Designing a nanobody against RimM

Our target is the bacterial ribosome maturation factor RimM: MAKKQIGKIVNFFGLKGQLKVSVTSSSASERFKPGKTILIADATGQEKEYKITSLMIKNDRILAIGIEGYDDINQIQSFIGKEIYQNVRAPKGAYFYDDLIGMNVIDATGKDLGVVDHIEKMPACEYLVIGKTLYIPFLQEKFIASVDKKTKKITLTQLGTEATK

Our starting nanobody, numbered sequentially along its chain: EVQLVESGGGTVQPGGSLRLSCEVSGTILRIISMGWDRQAPGKQRELVATILSDGSTIYADSVKGRFAISRDKDKNTVYLEMNNLKPEDTAVYYCDVLATPRGTKPSVFSWGQGTQVTVSS

In silico complex, binder last:
């Protein structure tokens, strides 16, 4: 498992102890889902676990969360400005999609297609988006031959290379 | 939208044969590939066979020599002839297509609802 920053508490929200959060990770609706556990450093710098009880999404960068046991604005003022972390595990053979952004994409012939700009979710699967115009289905073994985080390279299969044409 | 309709699944004894078919319809400008994936219980989907627009084929190592993919371009129909079936071939088989829709977009990958193939001893 790896600790990953998923947001920052920028203000309180309402009078019932909700926290306004600026999102710093993809998949925010899943990571901040009620029932999930997050890590916030206390005043001594010790990280403590907190359970999310509510989620309201304001837009793609801002959401509001409630924390179990903290339902009054006076209880949460010390949280303002704190970063939110989560212990996360990528499934076997999977990758955090944020880690793919900026990686170079190389087709089966060795041609550099550019870097991943973002990940777009579509009905069948997620797609790597390169240069705002090139979309590659991110399905390992079918379209993606390898992902090498050390060299920051994603290599396409023969079928993945056909998707570029 | 692209629609995929699989047929031909069923139950067969080891050593038997089945032929799967999949008709692909919708507003399609160009088909890049058609193929078959499968998913056994507790496993991830895996590629079984793919046929590209130029007629070239890609097979999983586990099915080479036993399965044959083919295509009827007039009907946008892809077939998978499965011979010498083994218990490990038991899975849901999904038709798939990579195509460019009319009016523009990037190529879009789709798969069907699946058809069950069971090889029982």
């Amino acid at each position: 498992m790896a600790k990953k920053q998923i947001g920052k508490i920028v203000n309180f929200f309402g009078l019932k102890g909700q926290l306004k959060v600026s999102v710093t990770s993809s998949s925010a609706s899943e990571r901040f889902k009620p029932g999930k556990t997050i890590l916030i450093a206390d005043a001594t710098g010790q990280e403590k676990e907190y359970k999310i009880t509510s989620l309201m999404i304001k837009n793609d960068r801002i959401l509001a969360i409630g924390i179990e046991g903290y339902d009054d604005i006076n209880q949460i003022q010390s949280f303002i400005g704190k970063e939110i972390y989560q212990n996360v595990r990528a499934p076997k053979g999977a990758y955090f999609y944020d880690d793919l952004i900026g990686m170079n994409v190389i087709d089966a012939t060795g041609k550099d297609l550019g870097v991943v700009d973002h990940i777009e979710k579509m009905p069948a699967c997620e797609y790597l988006v390169i240069g705002k115009t090139l979309y590659i289905p991110f399905l390992q073994e079918k379209f993606i031959a390898s992902v090498d985080k050390k060299t920051k390279k994603i290599t396409l299969t023969q079928l993945g290379t056909e998707a570029t044409k | 939208e692209v629609q995929l309709v699989e047929s031909g699944g069923g139950t067969v004894q080891p050593g038997g044969s089945l032929r799967l078919s999949c008709e692909v319809s919708g507003t399609i400008l160009r088909i890049i590939s058609m193929g078959w994936d499968r998913q056994a219980p507790g496993k991830q989907r895996e590629l079984v066979a793919t046929i590209l627009s130029d007629g070239s084929t890609i097979y999983a190592d586990s099915v080479k020599g036993r399965f044959a993919i083919s295509r009827d371009k007039d009907k946008n129909t892809v077939y998978l002839e499965m011979n010498n079936l083994k218990p490990e071939d038991t899975a849901v088989y999904y038709c798939d297509v990579l195509a460019t829709p009319r009016g523009t977009k990037p190529s879009v990958f789709s798969w069907g609802q699946g058809t069950q193939v069971t090889v029982s001893s």

Every structure and binding outcome here is computed rather than measured.

We begin with Ile32→Val/Leu98→Tyr/Phe109→Tyr, and carrying these replacements, the binder is predicted to bind worse than the starting baseline. Originally, Ile32 in CDR1 rests against target Glu162, while in CDR3 Leu98 meets target Ala163 and Phe109 nestles among target Leu139, Lys142 and Phe143. The variant cannot be placed reliably, so we cannot single out a cause.

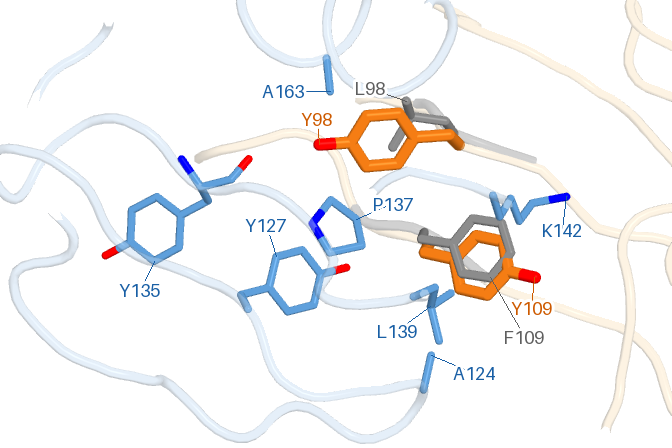
Phe109→Tyr and Leu98→Tyr near target Tyr127, Leu139, Lys142 and Ala163, with old side chains gray, new ones orange and target residues blue. In every panel, a dashed line is a polar contact in that particular model; the text counts only contacts that most of the models share.

After Leu52→Gln, in CDR2, the binder is predicted to bind more loosely. Leucine lies against target Glu162, whereas glutamine leaves the pose uncertain. Perhaps a polar amide is a poor substitute for that hydrophobic contact.

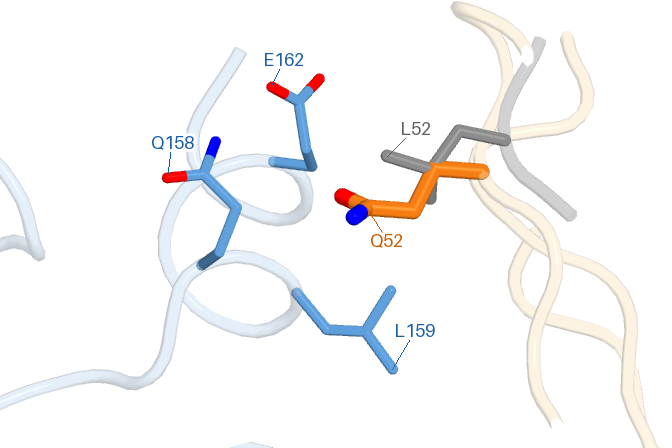
Leu52→Gln with target Gln158, Leu159 and Glu162.

We set Ile32→Asn against the baseline, and its predicted binding is superior. Isoleucine only leans on target Glu162, but asparagine hydrogen-bonds to its backbone. Binder Ser53 also gains a backbone hydrogen bond to Glu162, and binder Leu52 reaches target Gln158 and Leu159. The amide seems to help seat both loops against this helix. This becomes our baseline.

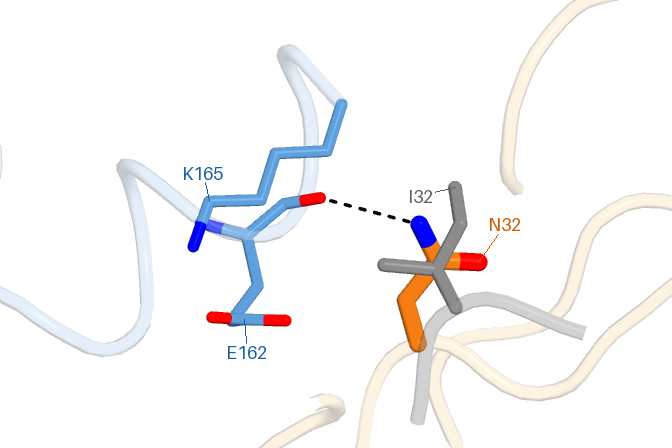
Ile32→Asn with target Glu162 and Lys165.

Carrying Asn32→Asp, the binder is expected to bind worse than that baseline. Aspartate only grazes target Glu162, and binder Ser53's backbone bond and Leu52's contact with target Leu159 disappear. The shape is nearly the same, so the likely problem is trading a hydrogen-bond donor for a negative charge beside a glutamate.

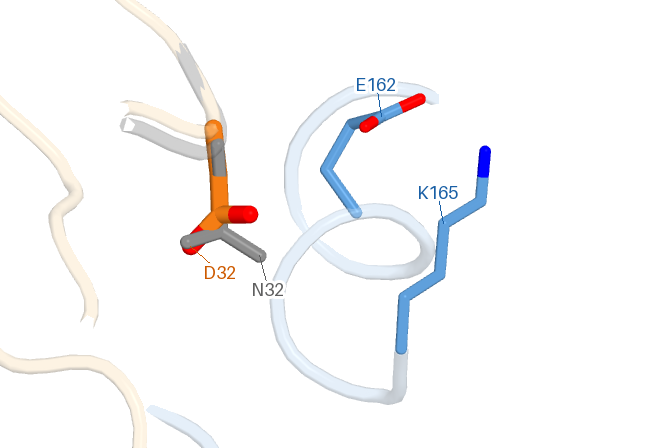
Asn32→Asp with target Glu162 and Lys165.

After Leu52→Gly/Lys105→Arg/Phe109→Leu, the binder is predicted to bind far more loosely. In the baseline, Leu52 covers the target helix, Lys105 in CDR3 forms a salt bridge with target Glu120, and Phe109 fills a largely hydrophobic patch. No dependable pose emerges for the variant. Shrinking the nonpolar side chains could be costly, but this round does not separate the replacements.

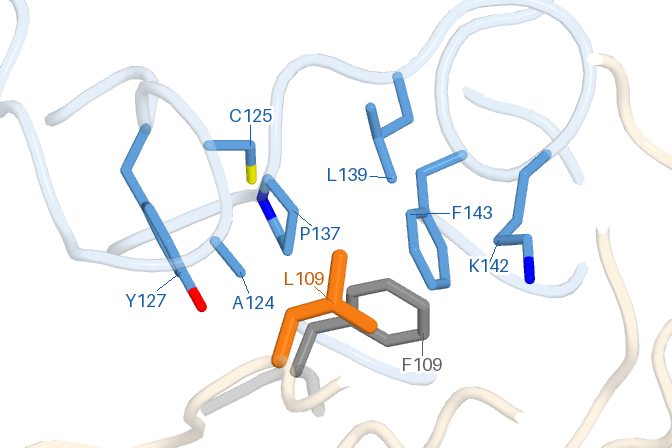
Phe109→Leu with target Pro137, Leu139, Lys142 and Phe143.

Set against the baseline, Ser53→His is indistinguishable in predicted binding. Serine hydrogen-bonds to target Glu162 through both backbone and side chain, while histidine just brushes it, and binder Leu52 loses target Leu159. The contacts don't explain why this costs so little. We keep serine.

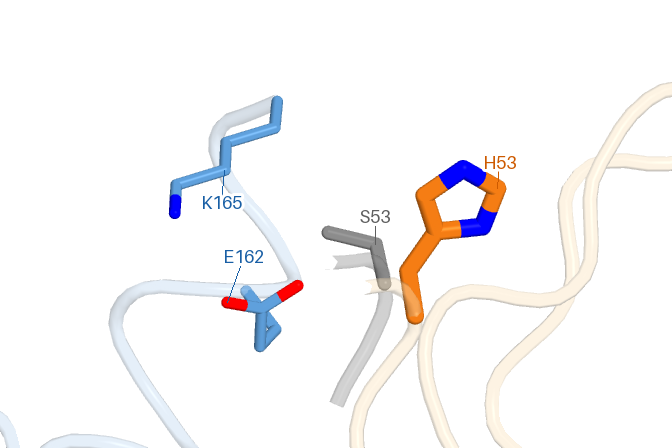
Ser53→His with target Glu162 and Lys165.

Carrying Ser33→Ala/Thr100→Ile/Pro106→Lys, the binder is predicted to bind better than the baseline. Position 33 in CDR1 stays at the fringe of target Leu159. In CDR3, Ile100 skims target Lys165 where threonine had no lasting contact, and Lys106 lies against target Tyr135, as proline did. Binder Ser107 gains contact with target Ala163. The loop may settle differently, though no single replacement can take the credit. All three go forward.

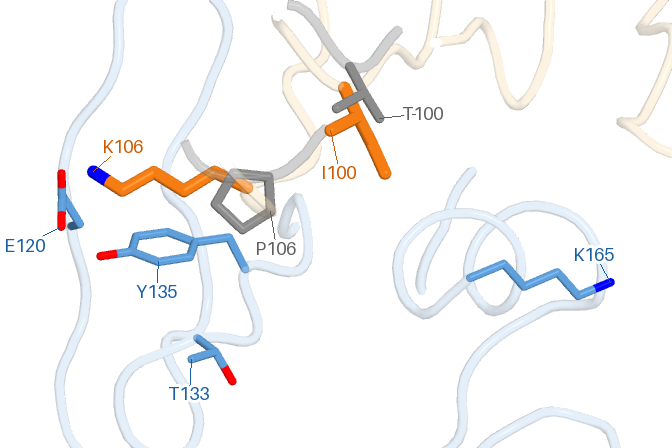
Pro106→Lys and Thr100→Ile with target Thr133, Tyr135 and Lys165.

After Ser107→Tyr, in CDR3, the binder is expected to bind far more loosely. Serine hydrogen-bonds to the backbone of target Tyr135. Tyrosine gives that up, keeps contact with target Ala163 and bonds to the backbone of target Lys165. Meanwhile, binder Asn32 and Ser53 lose contacts with target Glu162. The ring may gain its reach by disturbing its neighbors.

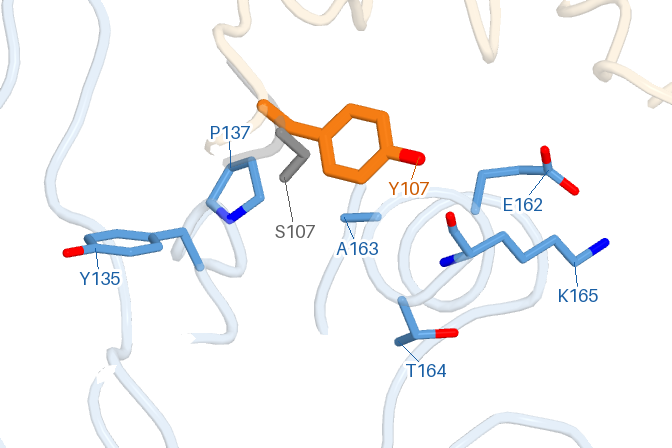
Ser107→Tyr with target Tyr135, Glu162, Ala163 and Lys165.

When we compare Leu98→Thr with the baseline, its computed binding is far inferior. Leucine spans target Glu162 and Ala163, but threonine reaches only Ala163. Binder Leu52 also loses target Leu159, and Ser53 loses its backbone bond. A shorter, more polar side chain apparently supports this helix poorly.

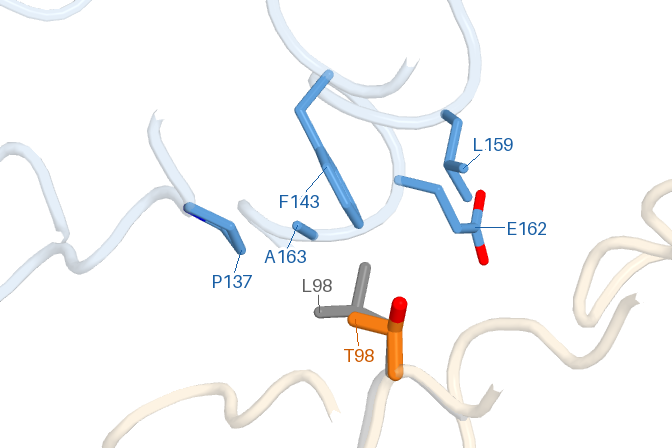
Leu98→Thr with target Pro137, Phe143, Glu162 and Ala163.

Carrying Leu98→His, the binder is predicted to bind far worse than the baseline. Leucine's contacts with target Glu162 and Ala163 give way to an unresolved pose. Taken with threonine, and more tentatively the earlier tyrosine, this suggests the site wants leucine's nonpolar shape, beyond mere bulk.

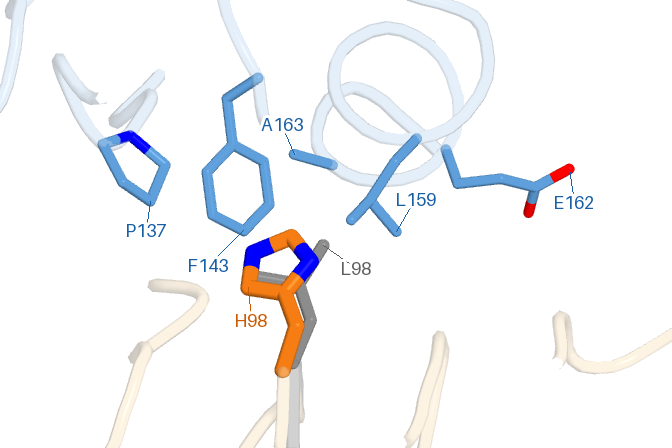
Leu98→His with target Pro137, Phe143, Glu162 and Ala163.

After Thr50→Phe/Asp96→Asn/Ser107→Arg, the binder is expected to bind more loosely. Position 50 in CDR2 still touches target Leu159. At 96 in CDR3, the salt bridge to target Lys142 becomes a hydrogen bond. Arg107 exchanges serine's bond to target Tyr135 for bonds to target Tyr127 and Lys165, and binder Phe109 loses target Ala124. The lost charge pair and the added bulk are both plausible causes.

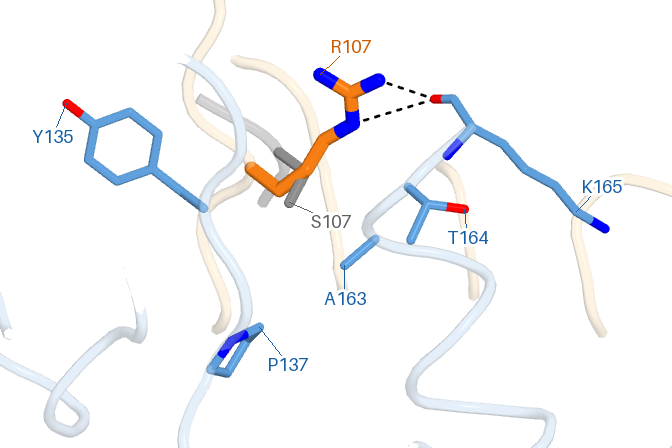
Ser107→Arg with target Tyr135, Ala163 and Lys165.

We set Leu52→Gln/Asp96→Val/Lys106→Tyr against the baseline, and its predicted binding is far inferior. The original residues engage the target's helix, Lys142 and Tyr135, respectively, but the variant has no trustworthy placement. Gln52 was already unfavorable alone, and valine cannot form a salt bridge, so we learn little about Tyr106.

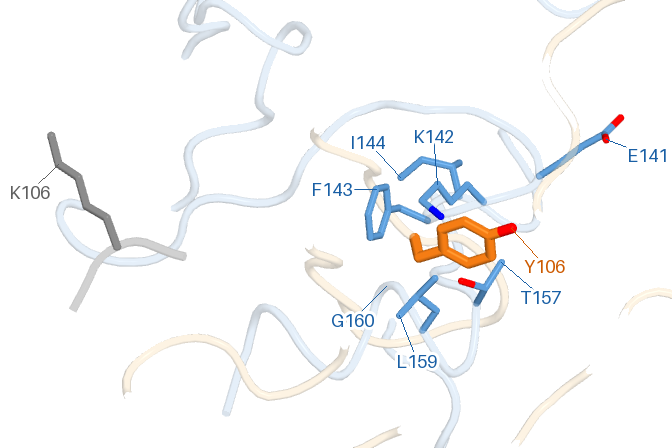
Lys106→Tyr, with the variant laid onto the earlier design's pose, near target Lys142, Phe143 and Leu159.

Carrying Lys105→Gly, the binder is expected to bind like the baseline. By now Lys105 no longer shows its earlier salt bridge and, like glycine, only grazes target Thr133. There seems little to lose, and we keep lysine.

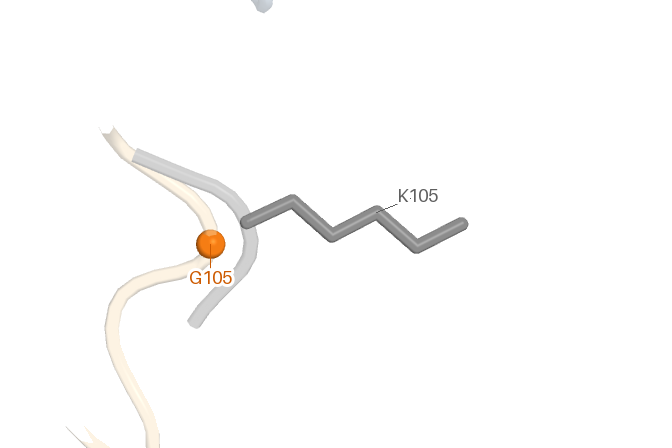
Lys105→Gly, with no target residue close enough to draw.

After Lys105→Tyr, the binder is predicted to bind as before. The ring has the same marginal contact with target Thr133. With such different side chains scarcely mattering, this position probably lies outside the working interface. Lysine stays.

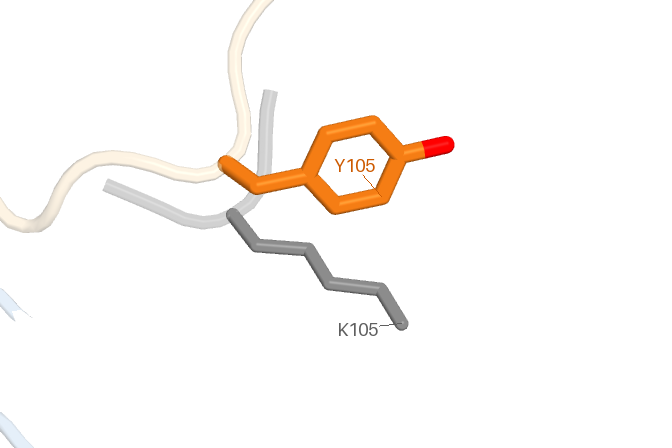
Lys105→Tyr, with no target residue close enough to draw.

Set against the baseline, Val108→Leu in CDR3 is indistinguishable in computed binding. Both side chains merely brush target Tyr127, so the extra carbon apparently finds nothing to fill. We retain valine.

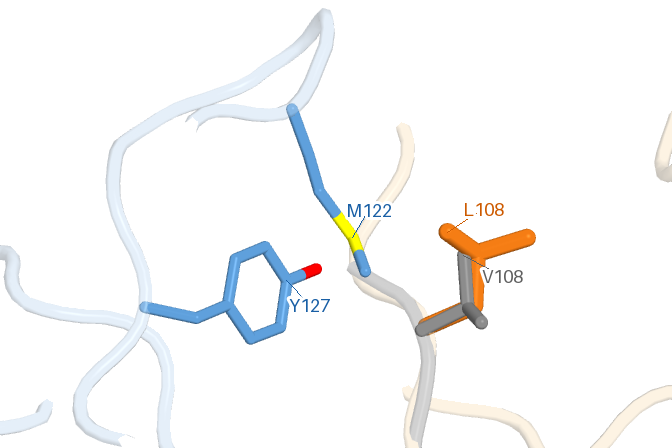
Val108→Leu with target Met122 and Tyr127.

Carrying Pro101→Gly in CDR3, the binder is predicted to bind better than the baseline. Neither residue holds a lasting contact with the target. Yet binder Leu98 now reaches target Pro137, and binder Lys106 hydrogen-bonds to target Tyr135. Removing proline's backbone constraint may let the loop fit more closely. We adopt glycine.

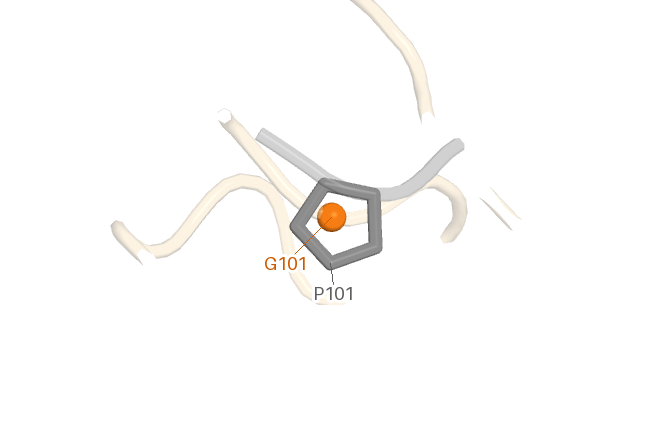
Pro101→Gly, with no target residue close enough to draw.

After Ser53→Ile, the binder is expected to bind more loosely. Serine's hydrogen bonds to target Glu162 vanish, and binder Asn32 and Leu52 lose contacts with the helix, although Ser107 gains one with target Tyr135. Histidine lost those bonds too, with little predicted effect, so isoleucine's branched, nonpolar shape beside the glutamate may be the real difficulty.

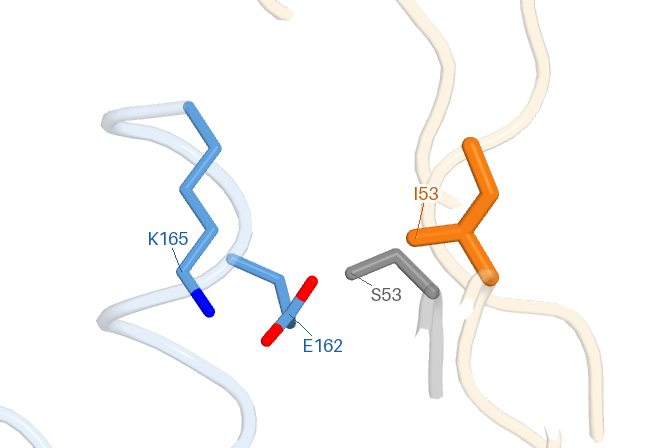
Ser53→Ile with target Glu162 and Lys165.

When we compare Leu52→Phe/Gly103→Pro/Ser107→Leu with the baseline, its predicted binding is far inferior. Phe52 keeps leucine's partners, and position 103 in CDR3 remains clear of the target. Leu107 touches target Tyr135, Pro137 and Ala163 but lacks serine's hydrogen bond. Binder Asn32 loses contacts with target Glu162 and Lys165, and Thr50 loses target Leu159. This echoes Tyr107, though the other replacements may contribute.

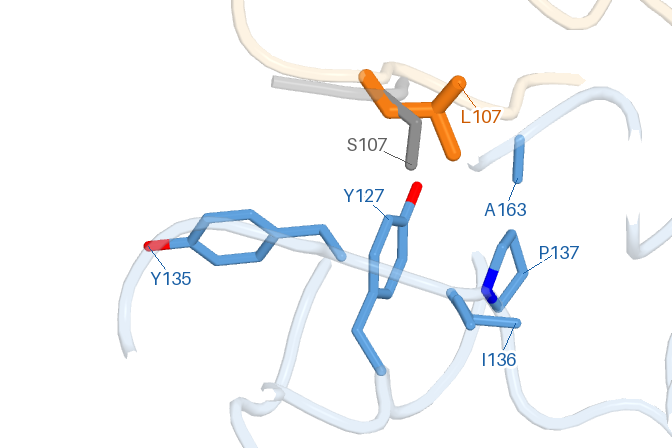
Ser107→Leu with target Tyr135, Pro137 and Ala163.

Our best design therefore carries Ile32→Asn/Ser33→Ala/Thr100→Ile/Pro101→Gly/Pro106→Lys. It has a confidently modelled interface and is predicted to bind far better than the start.

Here is its sequence: EVQLVESGGGTVQPGGSLRLSCEVSGTILRINAMGWDRQAPGKQRELVATILSDGSTIYADSVKGRFAISRDKDKNTVYLEMNNLKPEDTAVYYCDVLAIGRGTKKSVFSWGQGTQVTVSS

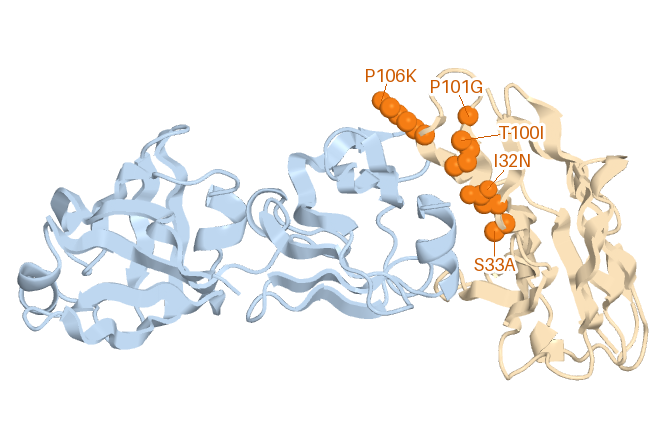
The final complex, with the target pale blue, the binder pale orange and side chains that differ from the start as orange spheres.

So what does RimM want? Along its helix from Gln158 to Ala163, the predictions favor a neutral hydrogen-bonding amide at binder position 32, leucines at 52 and 98, and serine at 53, where histidine is tolerated. At target Tyr135, they favor a small hydrogen-bonding serine at 107, with Lys106 alongside and a flexible glycine at 101.

The favored model also sets binder Phe109 and Trp111 against the hydrophobic patch around target Leu139, and pairs binder Asp37 and Asp96 with target Lys142. Binder Arg30 bonds to the backbone of target Lys165, and Thr50 touches target Leu159. None of these was tested alone.

Positions 105 and 108 appear to offer some freedom. The predictions argue against a negative charge at 32, polar replacements for the leucines, isoleucine at 53, and bulk at 107, even when the larger side chain makes new contacts of its own.